Q: The target is a bacterial cytokinin riboside 5'-monophosphate phosphoribohydrolase.

Target sequence: MSAVAVYCGSNMGNEPAYAAGAATLGGVMAERGIRLVYGGGEVGLMGVLADAVTGNGGRAFGVITRALEAKEVAHRGIAELQVVATMHERKAVMADAADAFIMLPGGFGTFDEFFEVLTWTQLGIHAKPCGILDVGGYFDPLRAMLDGAVAAGFVRQAHLDMIIVDDDPGRLLDRLAAWTPVTVGKWLDRADR

Starting minibinder: HKFSKKEIIKMMLMEAYMFMAKLLEEEYLLYLNGDDDGDGISEEEYEDKMSRLFELFMKFVNS

Folding the sequences together gives this model.
């Protein structure tokens, strides 16, 4: 696992644990030589993550749209920044560059990006693992609804096991690296070869 | 403008609901394609589970 895409917010949120989790994740990625792929912004949790990677001697690759350069403050202190024309291109470039995906706390754009790549894995477009860094209880409502769907019998637990959830950044990265396509092989066969 | 905490939670739950609906759709497609493993679900089962999944989603966003 050489590169991980991380989807996170353009603001700090209301809990110190979000920034602490982002900083720890960035530090562990740098220590392990894992390249960060992210939205290319300097603001909010994006900035915390990218600064933790670069400040610990790691590499970051940012992908930002022309429309968002000013709003997200394009990060000029990272090793590589690619400017693209559309959000579709941003998502595609980030996904192609990464071996795995992580969601941190964020807003609608964060959710849209993460669940899109998760759907691609479900459909067999790629066999890349998806994880959530569960910091500060931010994802508790999500976990409750997913658990409720399994308990009610609408969704099988095996399908939700595609999502690796952990509150420890190092352990999350270990579990992503150990993930195998065999867990998803049935879905890949269904989505055609 | 900024979205409230409640609005952000609703957005997150909506994305999860759509993802789970896609899982059910894939099970139905297995049935339509004659999957020998028996993992697919019939049209009647698919429509029932989809309706009840939507009700579950609405319960969470309205609570």
């Amino acid at each position: 696992m050489s590169a991980v895409a991380v989807y996170c917010g353009s603001n700090m949120g209301n809990e110190p644990a979000y920034a602490a989790g982002a900083a720890t994740l960035g530090g562990v990625m740098a220590e392990r030589g894992i390249r960060l792929v992210y939205g290319g912004g300097e603001v909010g949790l994006m900035g915390v993550l990218a600064d933790a990677v670069t400040g610990n001697g790691g590499r970051a690759f940012g992908v930002i749209t022309r429309a968002l350069e000013a709003k997200e403050v394009a990060h000029r202190g990272i090793a590589e920044l690619q400017v693209v024309a559309t959000m579709h291109e941003r998502k595609a470039v980030m996904a192609d560059a990464a071996d795995a995906f992580i969601m941190l706390p964020g807003g609608f754009g964060t959710f849209d990006e993460f669940f899109e790549v998760l759907t691609w894995t479900q459909l067999g477009i790629h066999a890349k693992p998806c994880g959530i860094l569960d910091v500060g209880g931010y994802f508790d409502p999500l976990r409750a609804m997913l658990d409720g769907a399994v308990a009610a019998g609408f969704v099988r637990q095996a399908h939700l096991d595609m999502i690796i959830v952990d509150d420890d950044p190092g352990r999350l990265l270990d579990r992503l690296a150990a993930w195998t396509p065999v867990t998803v092989g049935k879905w890949l066969d269904r989505a055609d070869r | 403008h900024k979205f409230s905490k409640k609005e952000i939670i609703k957005m997150m739950l909506m994305e999860a609901y759509m993802f789970m609906a896609k899982l059910l759709e894939e099970e139905y497609l297995l049935y339509l394609n004659g999957d020998d493993d028996g993992d697919g679900i019939s049209e009647e089962e698919y429509e029932d589970k989809m309706s009840r999944l939507f009700e579950l989603f609405m319960k969470f966003v309205n609570s």

A: All structures and outcomes here come from a structural model and remain unverified predictions.

Q: The first design changes the binder's leucine 30 to isoleucine and leucine 56 to isoleucine. Leu30 touches the target's Arg190, and Leu56 its Ala149 and Phe154. What happens?

A: Predicted affinity decreases, so the starting design stays. Ile30 has no stable contact, Ile56 keeps only Phe154, and binder Leu53 loses Phe154. Isoleucine branches closer to the backbone, which may fit these sites less well.

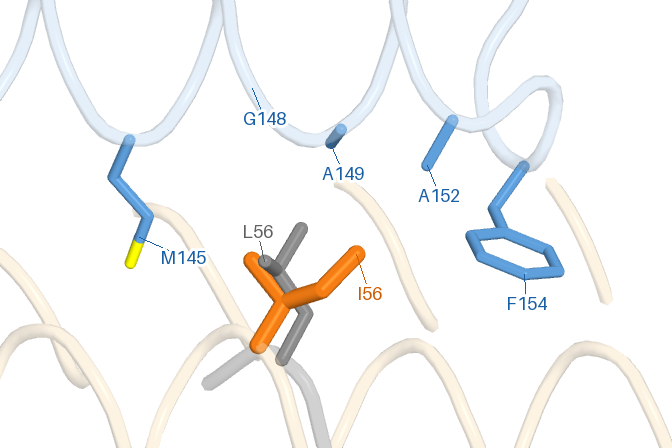
Leucine 56 to isoleucine near target Ala149 and Phe154, with the old side chain gray, the new one orange and target residues blue. Only one of the repeated predictions is pictured each time, with dashes for its possible hydrogen bonds; a bond that most other predictions lack is treated as absent in the text.

Q: What about phenylalanine 3 to tyrosine with arginine 52 to asparagine? Phe3 has no lasting contact, and Arg52 lies against target Phe154.

A: The pair is predicted to be beneficial and becomes the best design so far. Tyr3 remains free, Asn52 still meets Phe154, and binder Leu53 loses it. These contacts do not explain the gain.

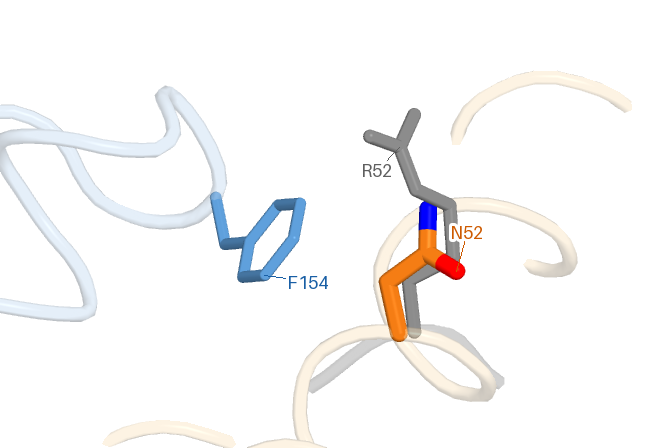
Arginine 52 to asparagine beside target Phe154.

Q: Building on that, what of methionine 12 to glutamine and aspartate 36 to glycine? Met12 sits among target Phe111, Phe139 and Leu142, while Asp36 has no steady partner.

A: The calculation strongly disfavors this and finds no reliable binding arrangement. A polar amide probably suits that oily pocket poorly, although glycine could also loosen the binder's loop.

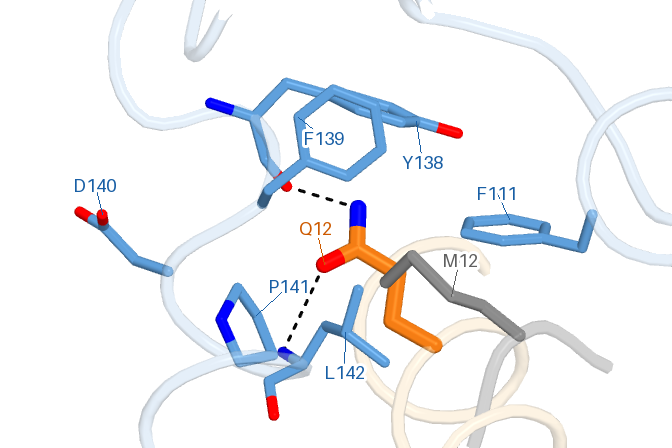
Methionine 12 to glutamine among target Phe111, Phe139 and Leu142.

Q: And phenylalanine 19 to tryptophan with leucine 23 to isoleucine? Phe19 contacts target Phe115, Leu118 and Gln122, and Leu23 contacts Gln122 and His159.

A: Predicted affinity increases, and both replacements carry forward. Trp19 keeps the old partners, hydrogen bonds to Gln122 and reaches target Thr119, Leu146, His159, Leu160 and Ile163. Ile23 touches what leucine did. The larger ring plausibly fills spare room, though its effect is not isolated.

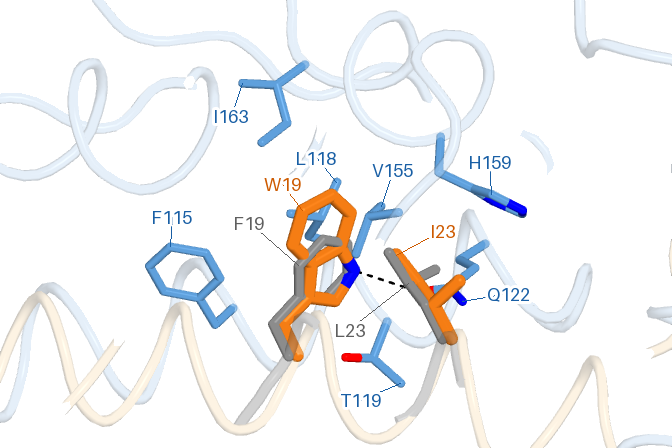
Phenylalanine 19 to tryptophan and leucine 23 to isoleucine near target Phe115, Leu118, Gln122 and His159.

Q: Suppose we change glutamate 15 to valine, tryptophan 19 to aspartate and isoleucine 23 to histidine. Glu15 touches target Phe111 and Phe115 near the like-charged Asp112, and the other two sit as just described.

A: This is predicted to be highly deleterious, with no trustworthy placement of the binder. Exchanging a large ring for a small charged group in a hydrophobic pocket is the likeliest cause.

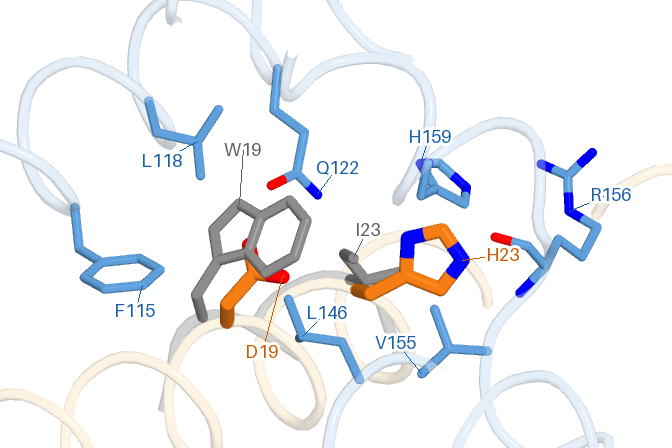
Tryptophan 19 to aspartate and isoleucine 23 to histidine, overlaid on the earlier pose near target Phe115, Gln122 and His159.

Q: How do methionine 20 to leucine and lysine 49 to arginine fare? Met20 contacts target Met145, Leu146, Ala149 and Val155, and Lys49 hydrogen bonds to the target backbone at Gly153.

A: They are disfavored by the calculation. Leu20 retains only Leu146 and Val155, and Arg49 trades the hydrogen bond for contact with target Phe154. Methionine's flexible reach may cover this patch better.

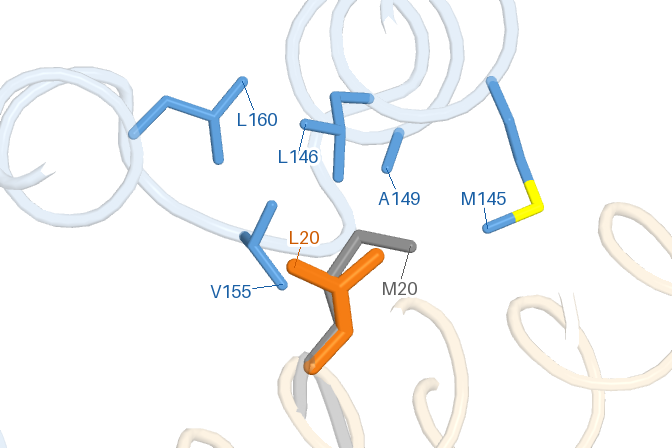
Methionine 20 to leucine near target Met145, Leu146, Ala149 and Val155.

Q: What about glutamate 27 to valine and aspartate 35 to tyrosine? Glu27 forms a salt bridge with target Arg156 and touches Trp187, while Asp35 pairs with Arg190.

A: Predicted affinity decreases sharply, and the model cannot position the binder with confidence. Neither new side chain can balance an arginine's charge, which may explain the loss.

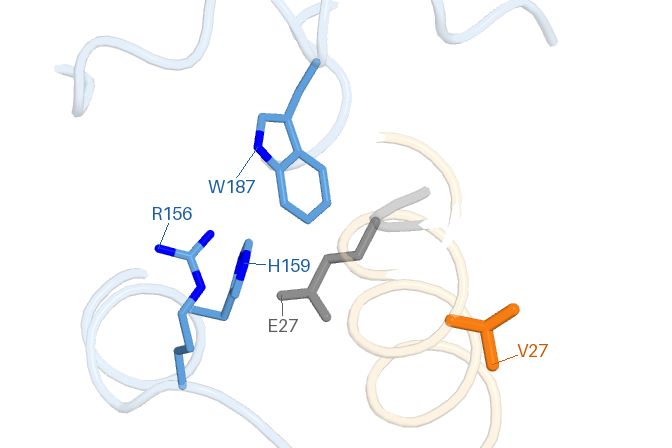
Glutamate 27 to valine, overlaid on the earlier pose near target Arg156, His159 and Trp187.

Q: Take methionine 11 to glutamate, glutamate 15 to lysine and aspartate 39 to leucine. Met11 rests on target Phe108 and Phe111, Glu15 is still near Asp112, and Asp39 forms salt bridges with Arg156 and Lys186.

A: The calculation favors this combination, making it the best design so far. Lys15 forms a salt bridge with Asp112 while keeping Phe111 and Phe115, and Glu11 keeps methionine's partners. Leu39 gives up the salt bridges but lies against target Arg156 and Trp187, with a backbone hydrogen bond to Arg156. Binder Tyr3 now reaches Phe108. Turning repulsion into attraction at Asp112 probably helps, but the replacements cannot be credited separately.

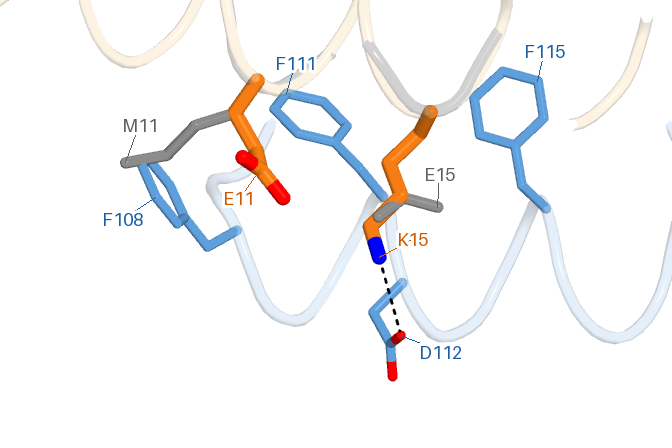
Glutamate 15 to lysine and methionine 11 to glutamate near target Phe108, Phe111, Asp112 and Phe115.

Q: From there, what of glutamate 7 to aspartate, aspartate 37 to lysine and leucine 53 to glutamine? Glu7 grazes target Phe108, Asp37 has no stable contact, and Leu53 brushes Ala149 and Phe154.

A: A large decrease in affinity is predicted. Asp7 still grazes Phe108, Lys37 meets target Arg193, and Gln53 hydrogen bonds to Phe154's backbone, while binder Leu56 loses Phe154. Adjacent positive charges or disturbed packing could be responsible.

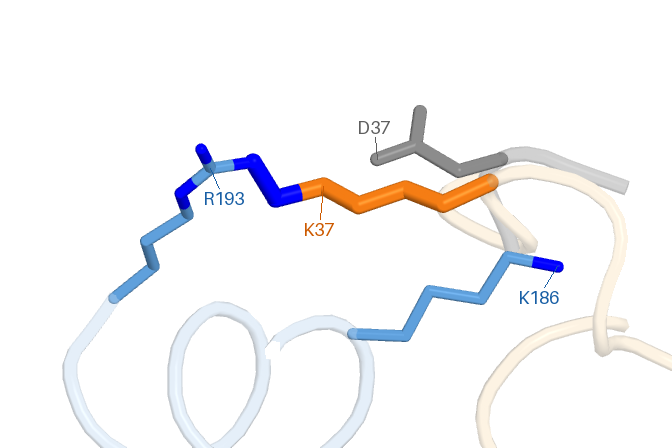
Aspartate 37 to lysine near target Lys186 and Arg193.

Q: And leucine 24 to glutamate with asparagine 52 to glutamine? Leu24 only skims target Phe154, which Asn52 contacts.

A: These are predicted to be deleterious. Glu24 skims Phe154 and Val155, Gln52 keeps Phe154, and binder Leu39 loses its hydrogen bond to target Arg156. A charge beside nonpolar residues may be costly.

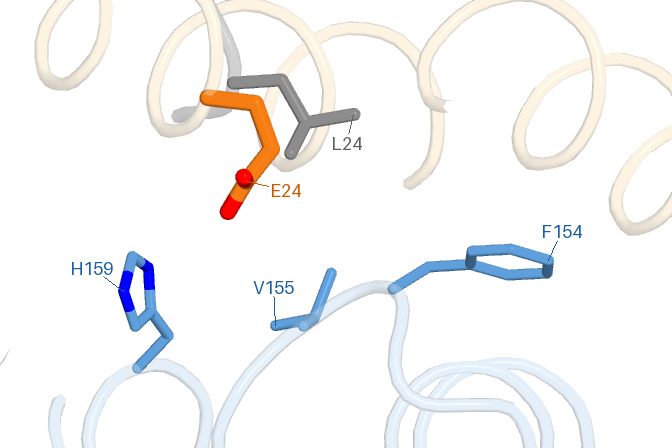
Leucine 24 to glutamate near target Phe154 and Val155.

Q: What happens with lysine 15 to arginine and phenylalanine 57 to leucine? Lys15 touches target Phe111 and Phe115 and pairs with Asp112, while Phe57 rests on Met145.

A: Predicted affinity decreases. Arg15 preserves the salt bridge but loses Phe111, and Leu57 still meets Met145. Shape may matter alongside charge at position 15, or leucine may cover Met145 less well.

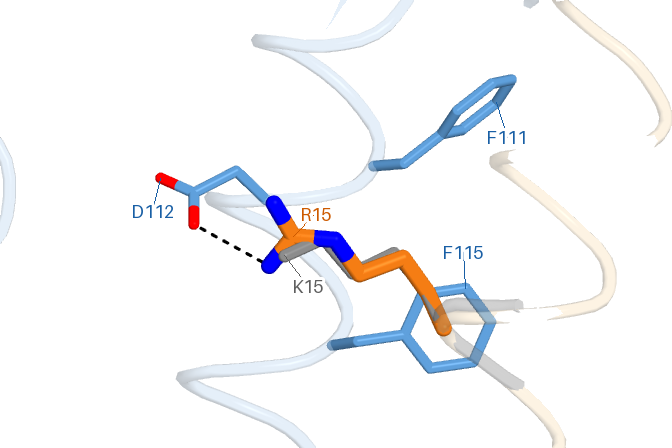
Lysine 15 to arginine near target Phe111, Asp112 and Phe115.

Q: What if phenylalanine 57 to leucine instead accompanies glutamate 26 to isoleucine? Glu26 touches target Leu123, and Phe57 again Met145.

A: The calculation disfavors that too. Ile26 adds target Gln122 and Leu57 keeps Met145, but binder Leu56 loses target Phe154. Suspicion falls on Leu57, common to both designs, though it never appears alone.

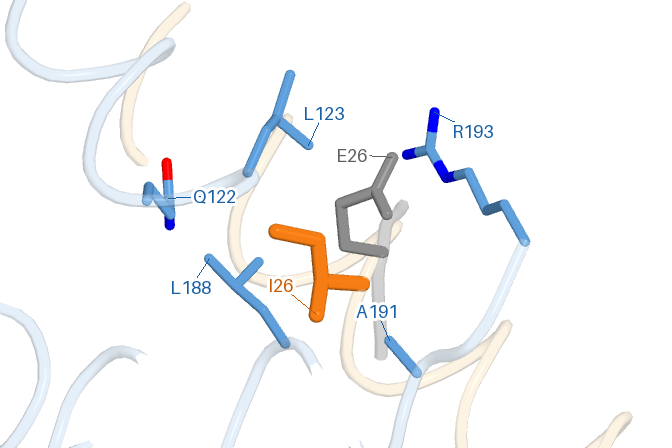
Glutamate 26 to isoleucine near target Gln122 and Leu123.

Q: Consider isoleucine 23 to tyrosine with phenylalanine 57 to methionine. Ile23 lies against target Gln122 and His159, and Phe57 against Met145.

A: The effect is predicted to be strongly deleterious. Tyr23 keeps His159 and hydrogen bonds to target Arg156, and Met57 keeps Met145. However, Gln122 is lost, and binder Trp19 loses target Thr119 and Leu146, suggesting that the bulky tyrosine unseats it.

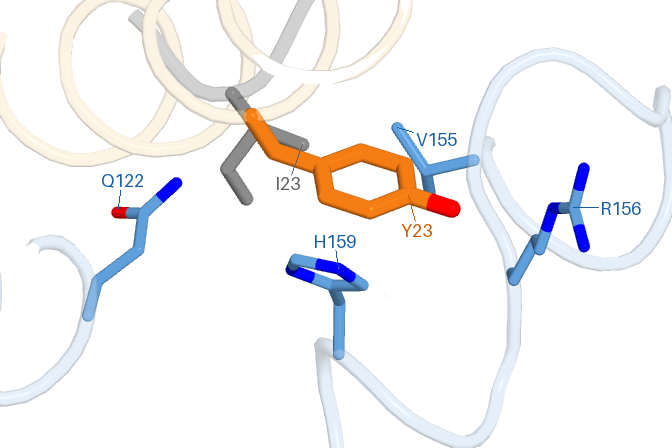
Isoleucine 23 to tyrosine near target Gln122, Arg156 and His159.

Q: How about alanine 16 to glutamate and glutamate 27 to leucine? Ala16 touches target Phe115, while Glu27 pairs with Arg156 and hydrogen bonds to His159.

A: Predicted affinity decreases greatly, and no dependable complex emerges. Glutamate probably crowds a tight nonpolar site, and leucine cannot make Glu27's polar bonds.

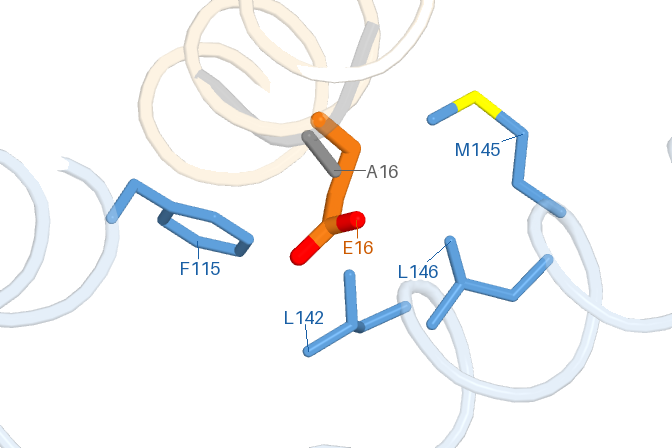
Alanine 16 to glutamate, overlaid on the earlier pose near target Phe115, Leu142, Met145 and Leu146.

Q: And leucine 13 to aspartate with phenylalanine 57 to tyrosine? Leu13 contacts target Pro141 and Met145, the latter shared with Phe57.

A: They are heavily disfavored by the calculation. Both new residues touch Met145, but Asp13 loses Pro141. Adding a charge and a hydroxyl to this hydrophobic patch likely carries a penalty.

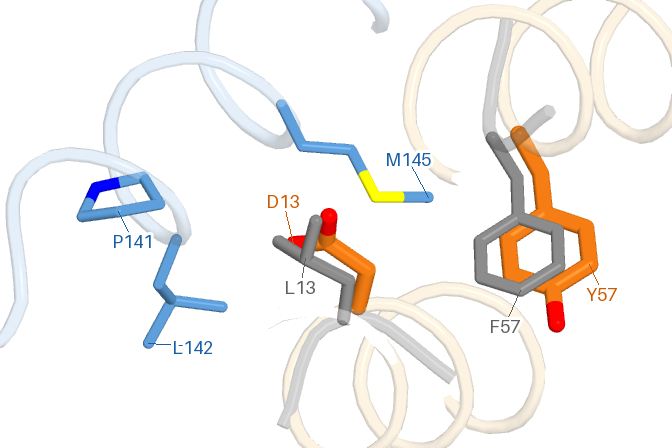
Leucine 13 to aspartate and phenylalanine 57 to tyrosine near target Pro141 and Met145.

Q: Which design is best overall?

A: The one carrying Tyr3, Glu11, Lys15, Trp19, Ile23, Leu39 and Asn52, which the calculation strongly favors over the start, with a confidently modelled interface.

Its sequence: HKYSKKEIIKEMLMKAYMWMAKILEEEYLLYLNGDDDGLGISEEEYEDKMSNLFELFMKFVNS

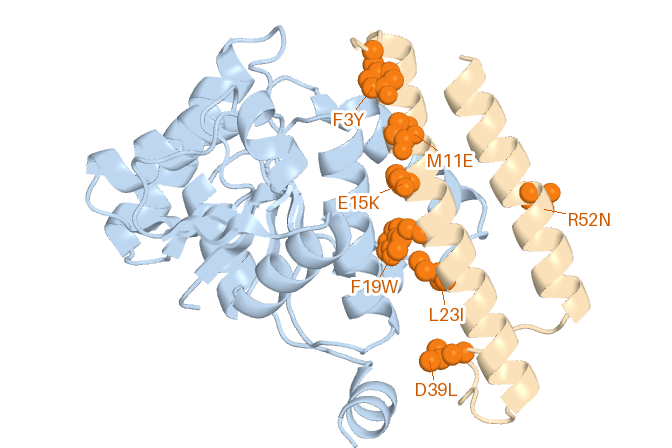
The final complex, with the target pale blue, the binder pale orange and side chains that differ from the start as orange spheres.

Q: What does this target want from a binder?

A: With the caveat that replacements always come in groups, the predictions favor a hydrophobic face on the binder's first helix: Met12 in the target's Phe111 pocket, Leu13 on Pro141 and Met145, small Ala16 against Phe115, large Trp19 beside Leu118, flexible Met20 by Leu146 and compact Ile23 by His159. On the second helix, they favor Leu56 against target Phe154 and Phe57 against Met145.

Around this core, they favor complementary charges, with binder Lys15 facing target Asp112 and binder Glu27 facing target Arg156. They disfavor polar or charged groups at binder positions 12, 13, 16 and 19, a bulky ring at 23 and removal of the acid at 27.